# Single substitutions in a minibinder against DnaJ

The starting design is an 80-residue minibinder with three helices, modelled against a Burkholderiales protein annotated as the molecular chaperone DnaJ. All structures and effects described here are predictions, with no input from binding measurements.

Target sequence: MLLRLLTAAALMTSLAPARAASPMPYKTVSEALAALSAKDGAIKTEADGWITVTEPLEGLQWSFVPGSHGAYPSLVRRSIVRPPGEPARVEMATICEAPASACAALAQEFEAQNSRFEQYVRSRARKPPPGGAPAAP

Starting design: MKKIDKEVEKFKKKIKKLFKKLRKKDPIDFPDEDLEELIENLISLLLFSLMKNKPIVITDEKNLKKIFKLFVKRIKKAKK

Predicted complex (target, then binder):
């Protein structure tokens, strides 16, 4: 009577949970920068006034706008999400402490970058199209 | 897109060559899936930089060695 073990294992592997980006753990841009600057496993870089904190093991990138940016102070966190059997996607979260129109413009700027990323990874997916259609955006 | 493909392939070869060498120095038993996830993360982070036309800092050898050491440290901590 040892066949019961096989049934339980099969159920656990039939559905992989979707991997969603974690909730934003910081309330303010200043709090996030301080915590991420001290975080083990984070790589902080600066270029053109932008501060970027990269967490390769988590697949995260934090972008902090410079003081000259219209949406200052703000950050954008981008998470690389790889659902099983699907191309990678970008999930984005923000803390924007600027007027709403500046925050919207910042989001649009990053959404364009995310769209280019997703178009690229989708074009590299090696799935034969069903019925002969090419991969679509 | 062809220029991006060349940069991605160059980076893939660099990561795989370096991590193979580092793995020989510290032969830790870890799932190949965890290393593949790290490599896919690094490629995706490269793509973020390429899509912004910004300098690519995580691709230098010193940062890649640091990243691999942190990966190994996390694996050892999970095994106790």

The binder's helix 2 lies across the target's strands and against a helix bearing F117 and Y120. The binder's helix 1 meets that same helix, while helix 3 rests near the target's I43, P56 and L57. Each trial makes one substitution in the baseline, the best design so far.

## Trial 1: K12→I

K12→I leaves predicted binding about the same and is not kept. The helix 1 lysine has no steady target contact, and isoleucine only grazes the target's L3. The binder's P55 also comes to rest on the target's A47, without evident benefit.

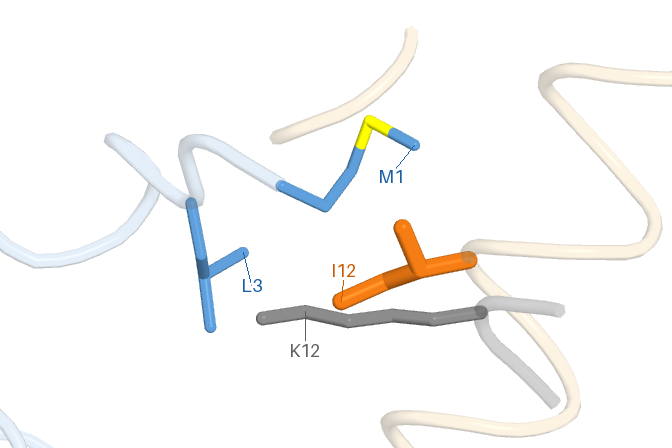
K12→I near the target's M1 and L3, with the old side chain gray, the new one orange and target residues blue. These views use one predicted model apiece and draw its polar contacts as dashes; the discussion ignores those that don't recur across predictions.

## Trial 2: I56→S

I56→S is predicted to strengthen binding and becomes the baseline. Neither residue holds a steady target contact from this binder loop, so contacts do not explain the gain. A small polar side chain may simply suit the loop's shape better.

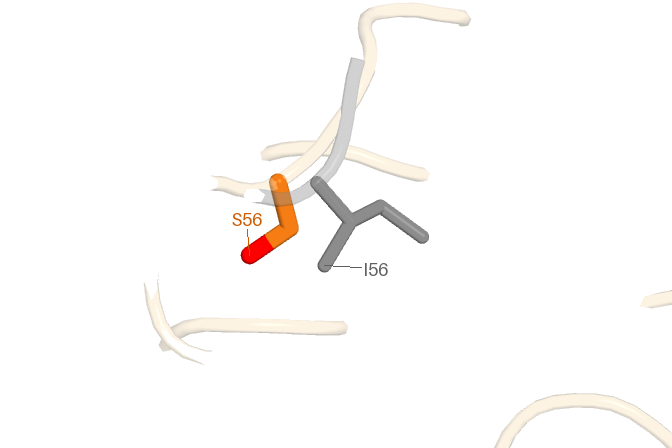
I56→S, with no target residue close enough to draw.

## Trial 3: E40→Q

E40→Q scores level with the baseline and is set aside. In helix 2, both glutamate and glutamine lie against the target's R82. They are similar in shape but differ in charge, which suggests that the negative charge contributes little here.

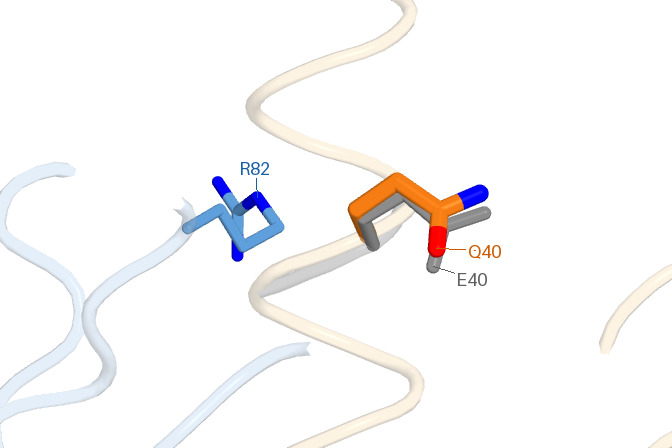
E40→Q beside the target's R82.

## Trial 4: N63→R

N63→R is expected to leave affinity largely unchanged, so asparagine stays. Either side chain leans on the target's I43 from helix 3, and arginine's charge finds no partner. The binder's M51 loses its backbone hydrogen bond to the target's R116, apparently at little cost.

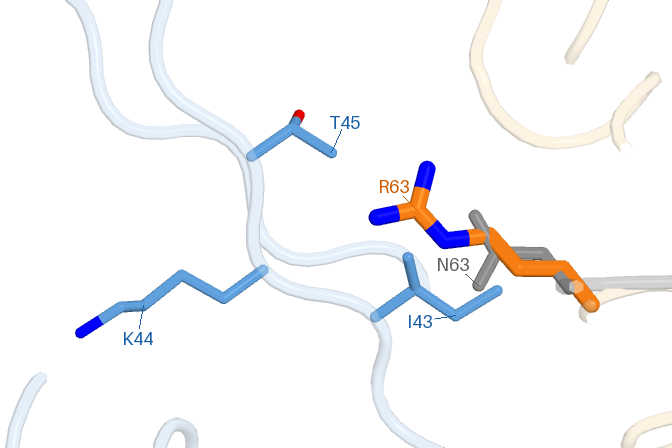
N63→R near the target's I43, K44 and T45.

## Trial 5: I67→K

I67→K is predicted to weaken binding sharply and is discarded. Isoleucine in helix 3 nestles against the target's I43 and P56, whereas lysine makes no steady contact. The binder shifts, pulling its F48 off the target's I80 and its M51 off the target's R116. A charge is probably poorly accommodated on this nonpolar patch.

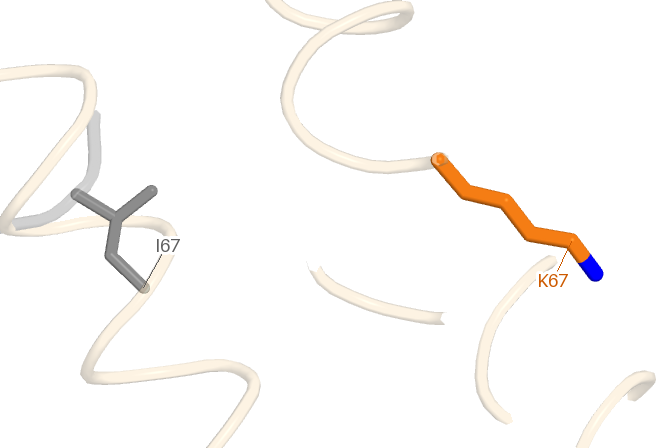
I67→K, with the old binder laid onto the new pose and no target residue close enough to draw.

## Trial 6: K52→E

With K52→E, the design scores about the same, and the baseline stands. Glutamate keeps this helix 2 position's contact with the target's Q113 and adds a salt bridge to its R78. However, the binder's K54 loses its salt bridge to the target's D48, and the binder's L70 leaves the target's G41. These changes may cancel out.

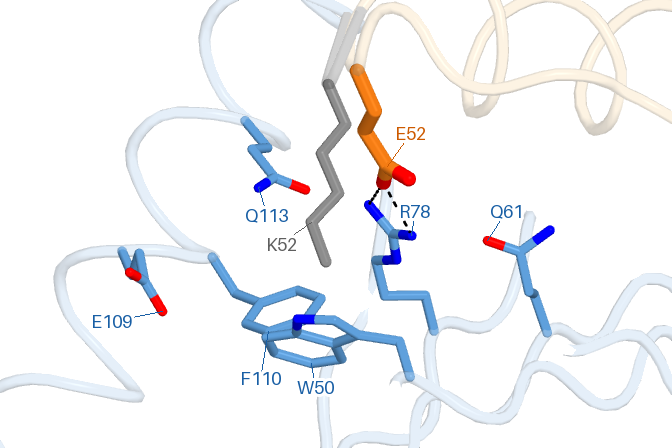
K52→E among target residues including Q61, R78 and Q113.

## Trial 7: D5→A

D5→A is expected to reduce affinity, so aspartate remains. From helix 1, aspartate both touches the target's Y120 and hydrogen-bonds to it. Alanine still touches the tyrosine but has no side-chain oxygen to accept a hydrogen bond, which likely accounts for the loss.

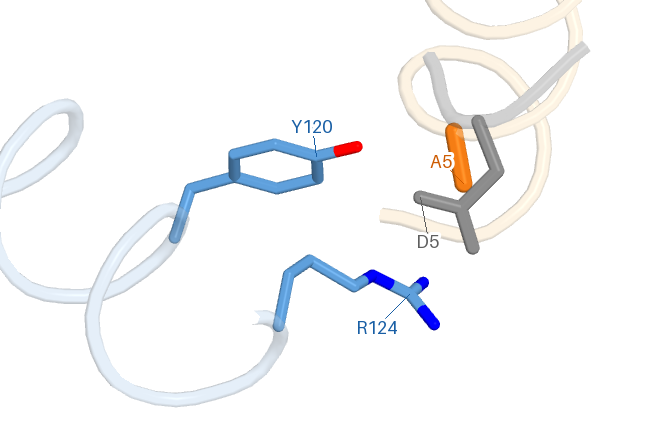
D5→A beside the target's Y120 and R124.

## Trial 8: M51→Q

M51→Q makes no clear difference to predicted binding and is not adopted. Methionine in helix 2 lies against the target's R116, F117 and Y120, and its backbone hydrogen-bonds to R116. Glutamine stays against R116 and F117 and hydrogen-bonds to their backbone. These bonds may make up for lost contact with Y120, and between the binder's L70 and the target's G41.

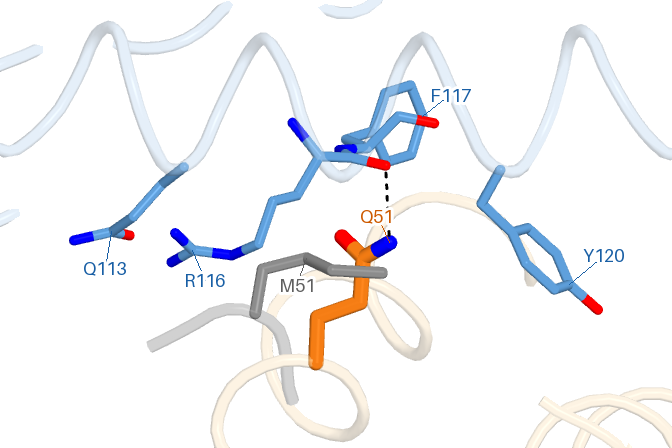
M51→Q next to the target's Q113, R116, F117 and Y120.

## Trial 9: I67→M

I67→M scores on a par with the baseline, which keeps its isoleucine. Methionine covers the target's I43 and P56 and also reaches its G41, while the binder's L70 leaves that glycine and its M51 leaves the target's F117. Taken with the lysine result, this suggests that nonpolar character matters more here than exact shape.

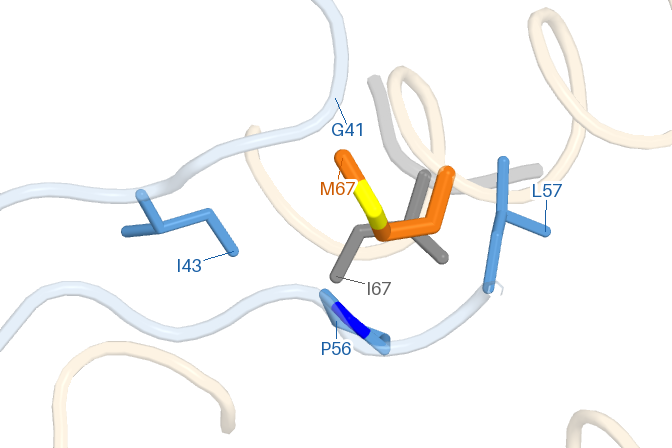
I67→M against the target's G41, I43, P56 and L57.

## Trial 10: F48→N

F48→N scores far below the baseline and is dropped. The phenylalanine in helix 2 fills a site formed by the target's Q61, R78, I80, V90 and F117. Smaller, polar asparagine only brushes these residues, probably leaving nonpolar surface poorly covered. The binder's L45 also loses the target's I80, and its K52 sits near the like-charged target residue R78.

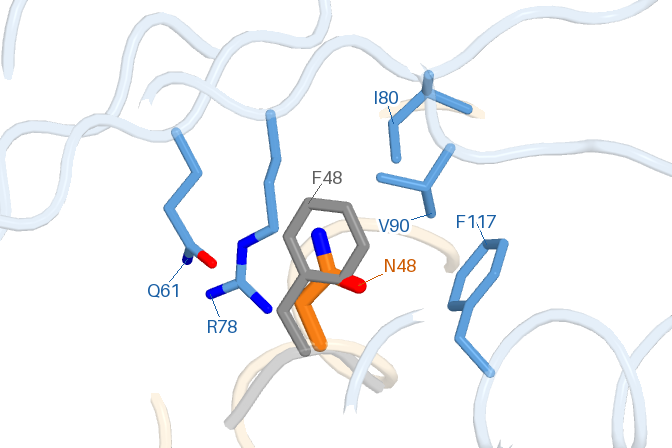
F48→N amid the target's Q61, R78, I80, V90 and F117.

## Trial 11: M51→W

M51→W is predicted to weaken binding, and methionine is retained. Tryptophan still meets the target's R116, F117 and Y120, but the backbone hydrogen bond to R116 disappears, while the binder's E40 gains one to the target's R82. The rigid, bulky ring may fit less comfortably than flexible methionine or glutamine.

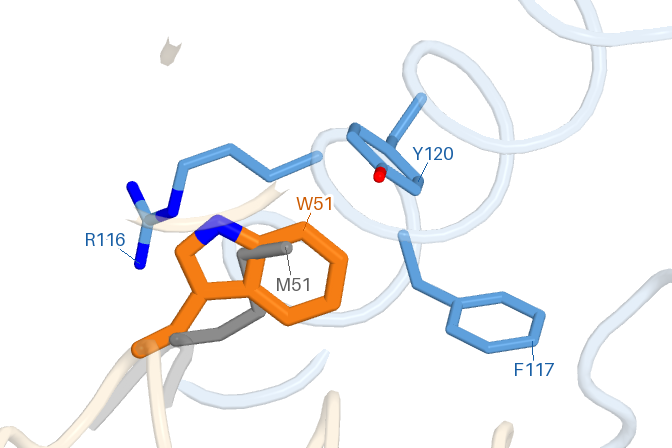
M51→W by the target's R116, F117 and Y120, with the old binder laid onto the new pose.

## Trial 12: M51→A

M51→A is expected to reduce affinity and is left out. Alanine keeps none of methionine's steady contacts with the target's R116, F117 and Y120. With alanine apparently too short and tryptophan too bulky, the position seems to favor a flexible side chain of about methionine's length.

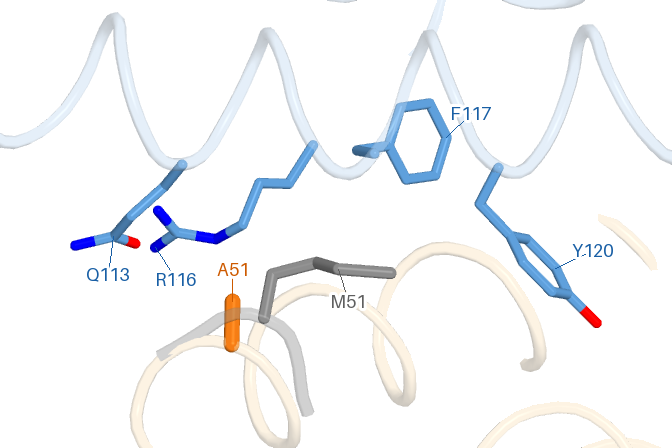
M51→A facing the target's Q113, R116, F117 and Y120.

## Trial 13: S44→V

S44→V scores below the baseline, so serine stays. Both residues touch the target's I80 and F117 from helix 2. With valine, the binder's L38 and L45 lose the target's L57 and I80 respectively, although the binder's E40 gains a salt bridge to the target's R82. The branched side chain may crowd a tight spot and nudge the helix.

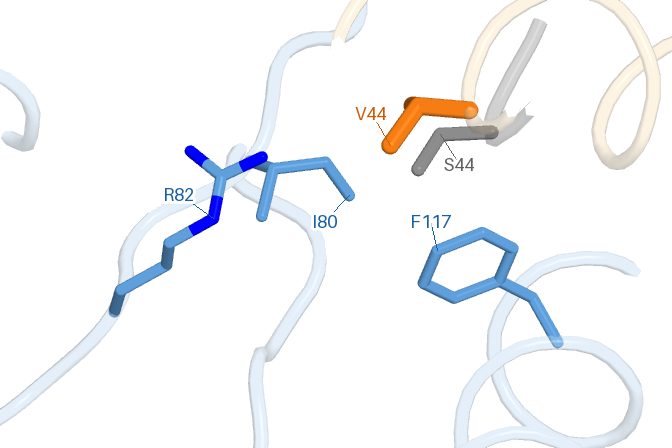
S44→V near the target's I80, R82 and F117.

## Trial 14: E37→N

E37→N is expected to enhance affinity and joins I56→S in the baseline. Glutamate in helix 2 hydrogen-bonds to the target's R82 only through its backbone. Asparagine keeps that bond and adds one from its side chain, though the binder's L38 leaves the target's L57. The shorter amide seems better placed to meet the arginine, despite being uncharged.

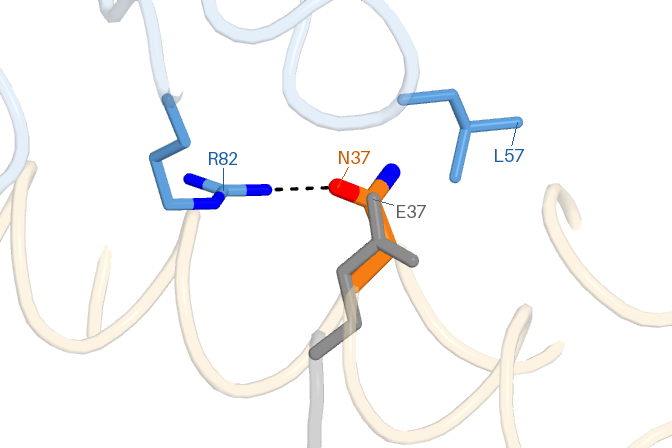
E37→N beside the target's L57 and R82.

## Trial 15: F48→I

F48→I is predicted to weaken binding and is not carried forward. Isoleucine holds the target's I80 and F117 but loses its Q61, R78 and V90. Among other rearrangements, the binder's L45 leaves the target's Q61 and I80. The loss is smaller than with asparagine, suggesting that nonpolar character helps but the ring's breadth is needed to fill the site.

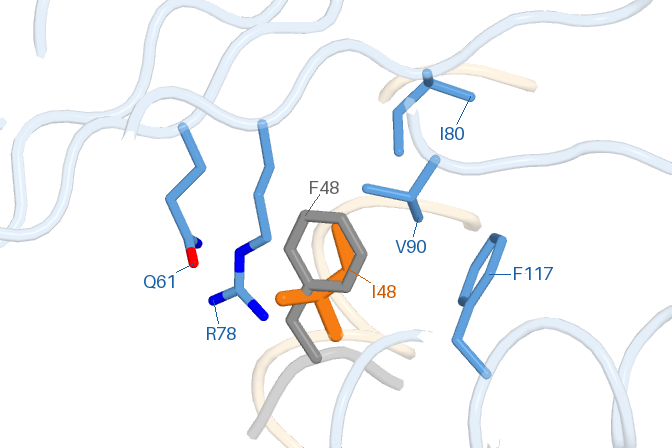
F48→I among the target's Q61, R78, I80, V90 and F117.

## Trial 16: D60→L

D60→L scores below the baseline and is passed over. Aspartate in this binder loop has no steady target contact, and leucine only skims the target's T54. Some contacts form elsewhere, but the binder's K54 loses its salt bridge to the target's D48, and its V57 leaves the target's T45. The substitution may unsettle the loop.

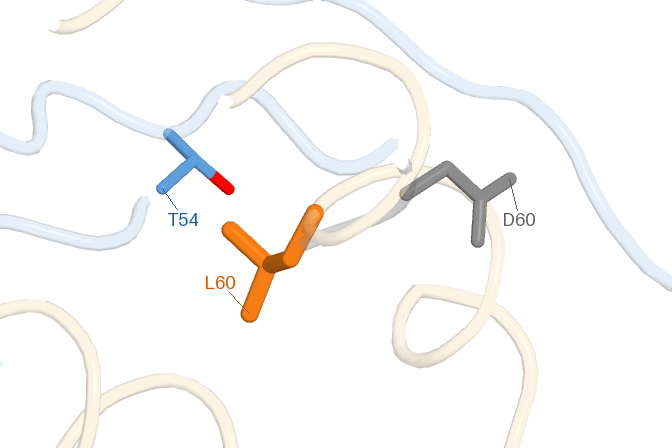
D60→L near the target's T54, with the old binder laid onto the new pose.

## Trial 17: M1→N

M1→N is expected to reduce affinity, and the baseline is unchanged. The binder's terminal methionine has no steady contact in this baseline, and asparagine only grazes the target's Y120 and R124. Among scattered gains and losses, the binder's D5 no longer rests against Y120. That may contribute, but the contacts give no clear explanation.

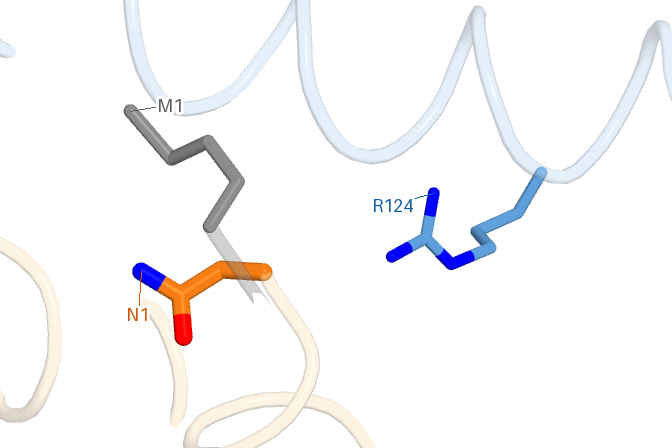
M1→N near the target's R124.

## The resulting design

The best design carries I56→S and E37→N. It scores far above the starting design, and its interface is predicted with confidence.

Final design: MKKIDKEVEKFKKKIKKLFKKLRKKDPIDFPDEDLENLIENLISLLLFSLMKNKPSVITDEKNLKKIFKLFVKRIKKAKK

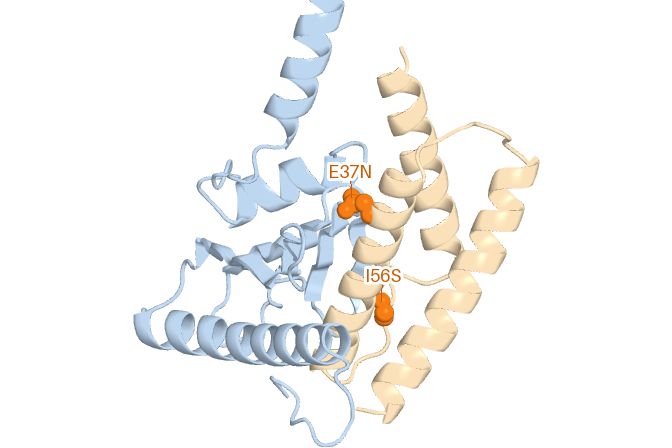
The whole final complex, with the target pale blue, the binder pale orange and the substituted side chains as orange spheres.

## What this target wants from a binder

The predictions favor an interface built on two nonpolar anchors. Binder position 48 does best with a broad phenylalanine ring against the target's I80, V90 and F117. Position 67 needs a nonpolar side chain, isoleucine or methionine, over the target's I43 and P56. Near the first anchor, the models prefer small serine at binder position 44 and flexible methionine or glutamine at 51.

Around this core, they favor well-placed hydrogen bonds, from the binder's D5 to the target's Y120 and from the binder's N37 to the target's R82. Changing charge at binder positions 12, 40, 52 or 63 makes little predicted difference. Residues without steady contacts can still matter, with serine preferred at binder position 56, aspartate at 60 and methionine at 1.

Above all, the predictions argue against a small polar residue at binder position 48 or a charge at 67. They also disfavor branched bulk at 44, a very small or very large residue at 51, and losing the hydrogen bond at 5.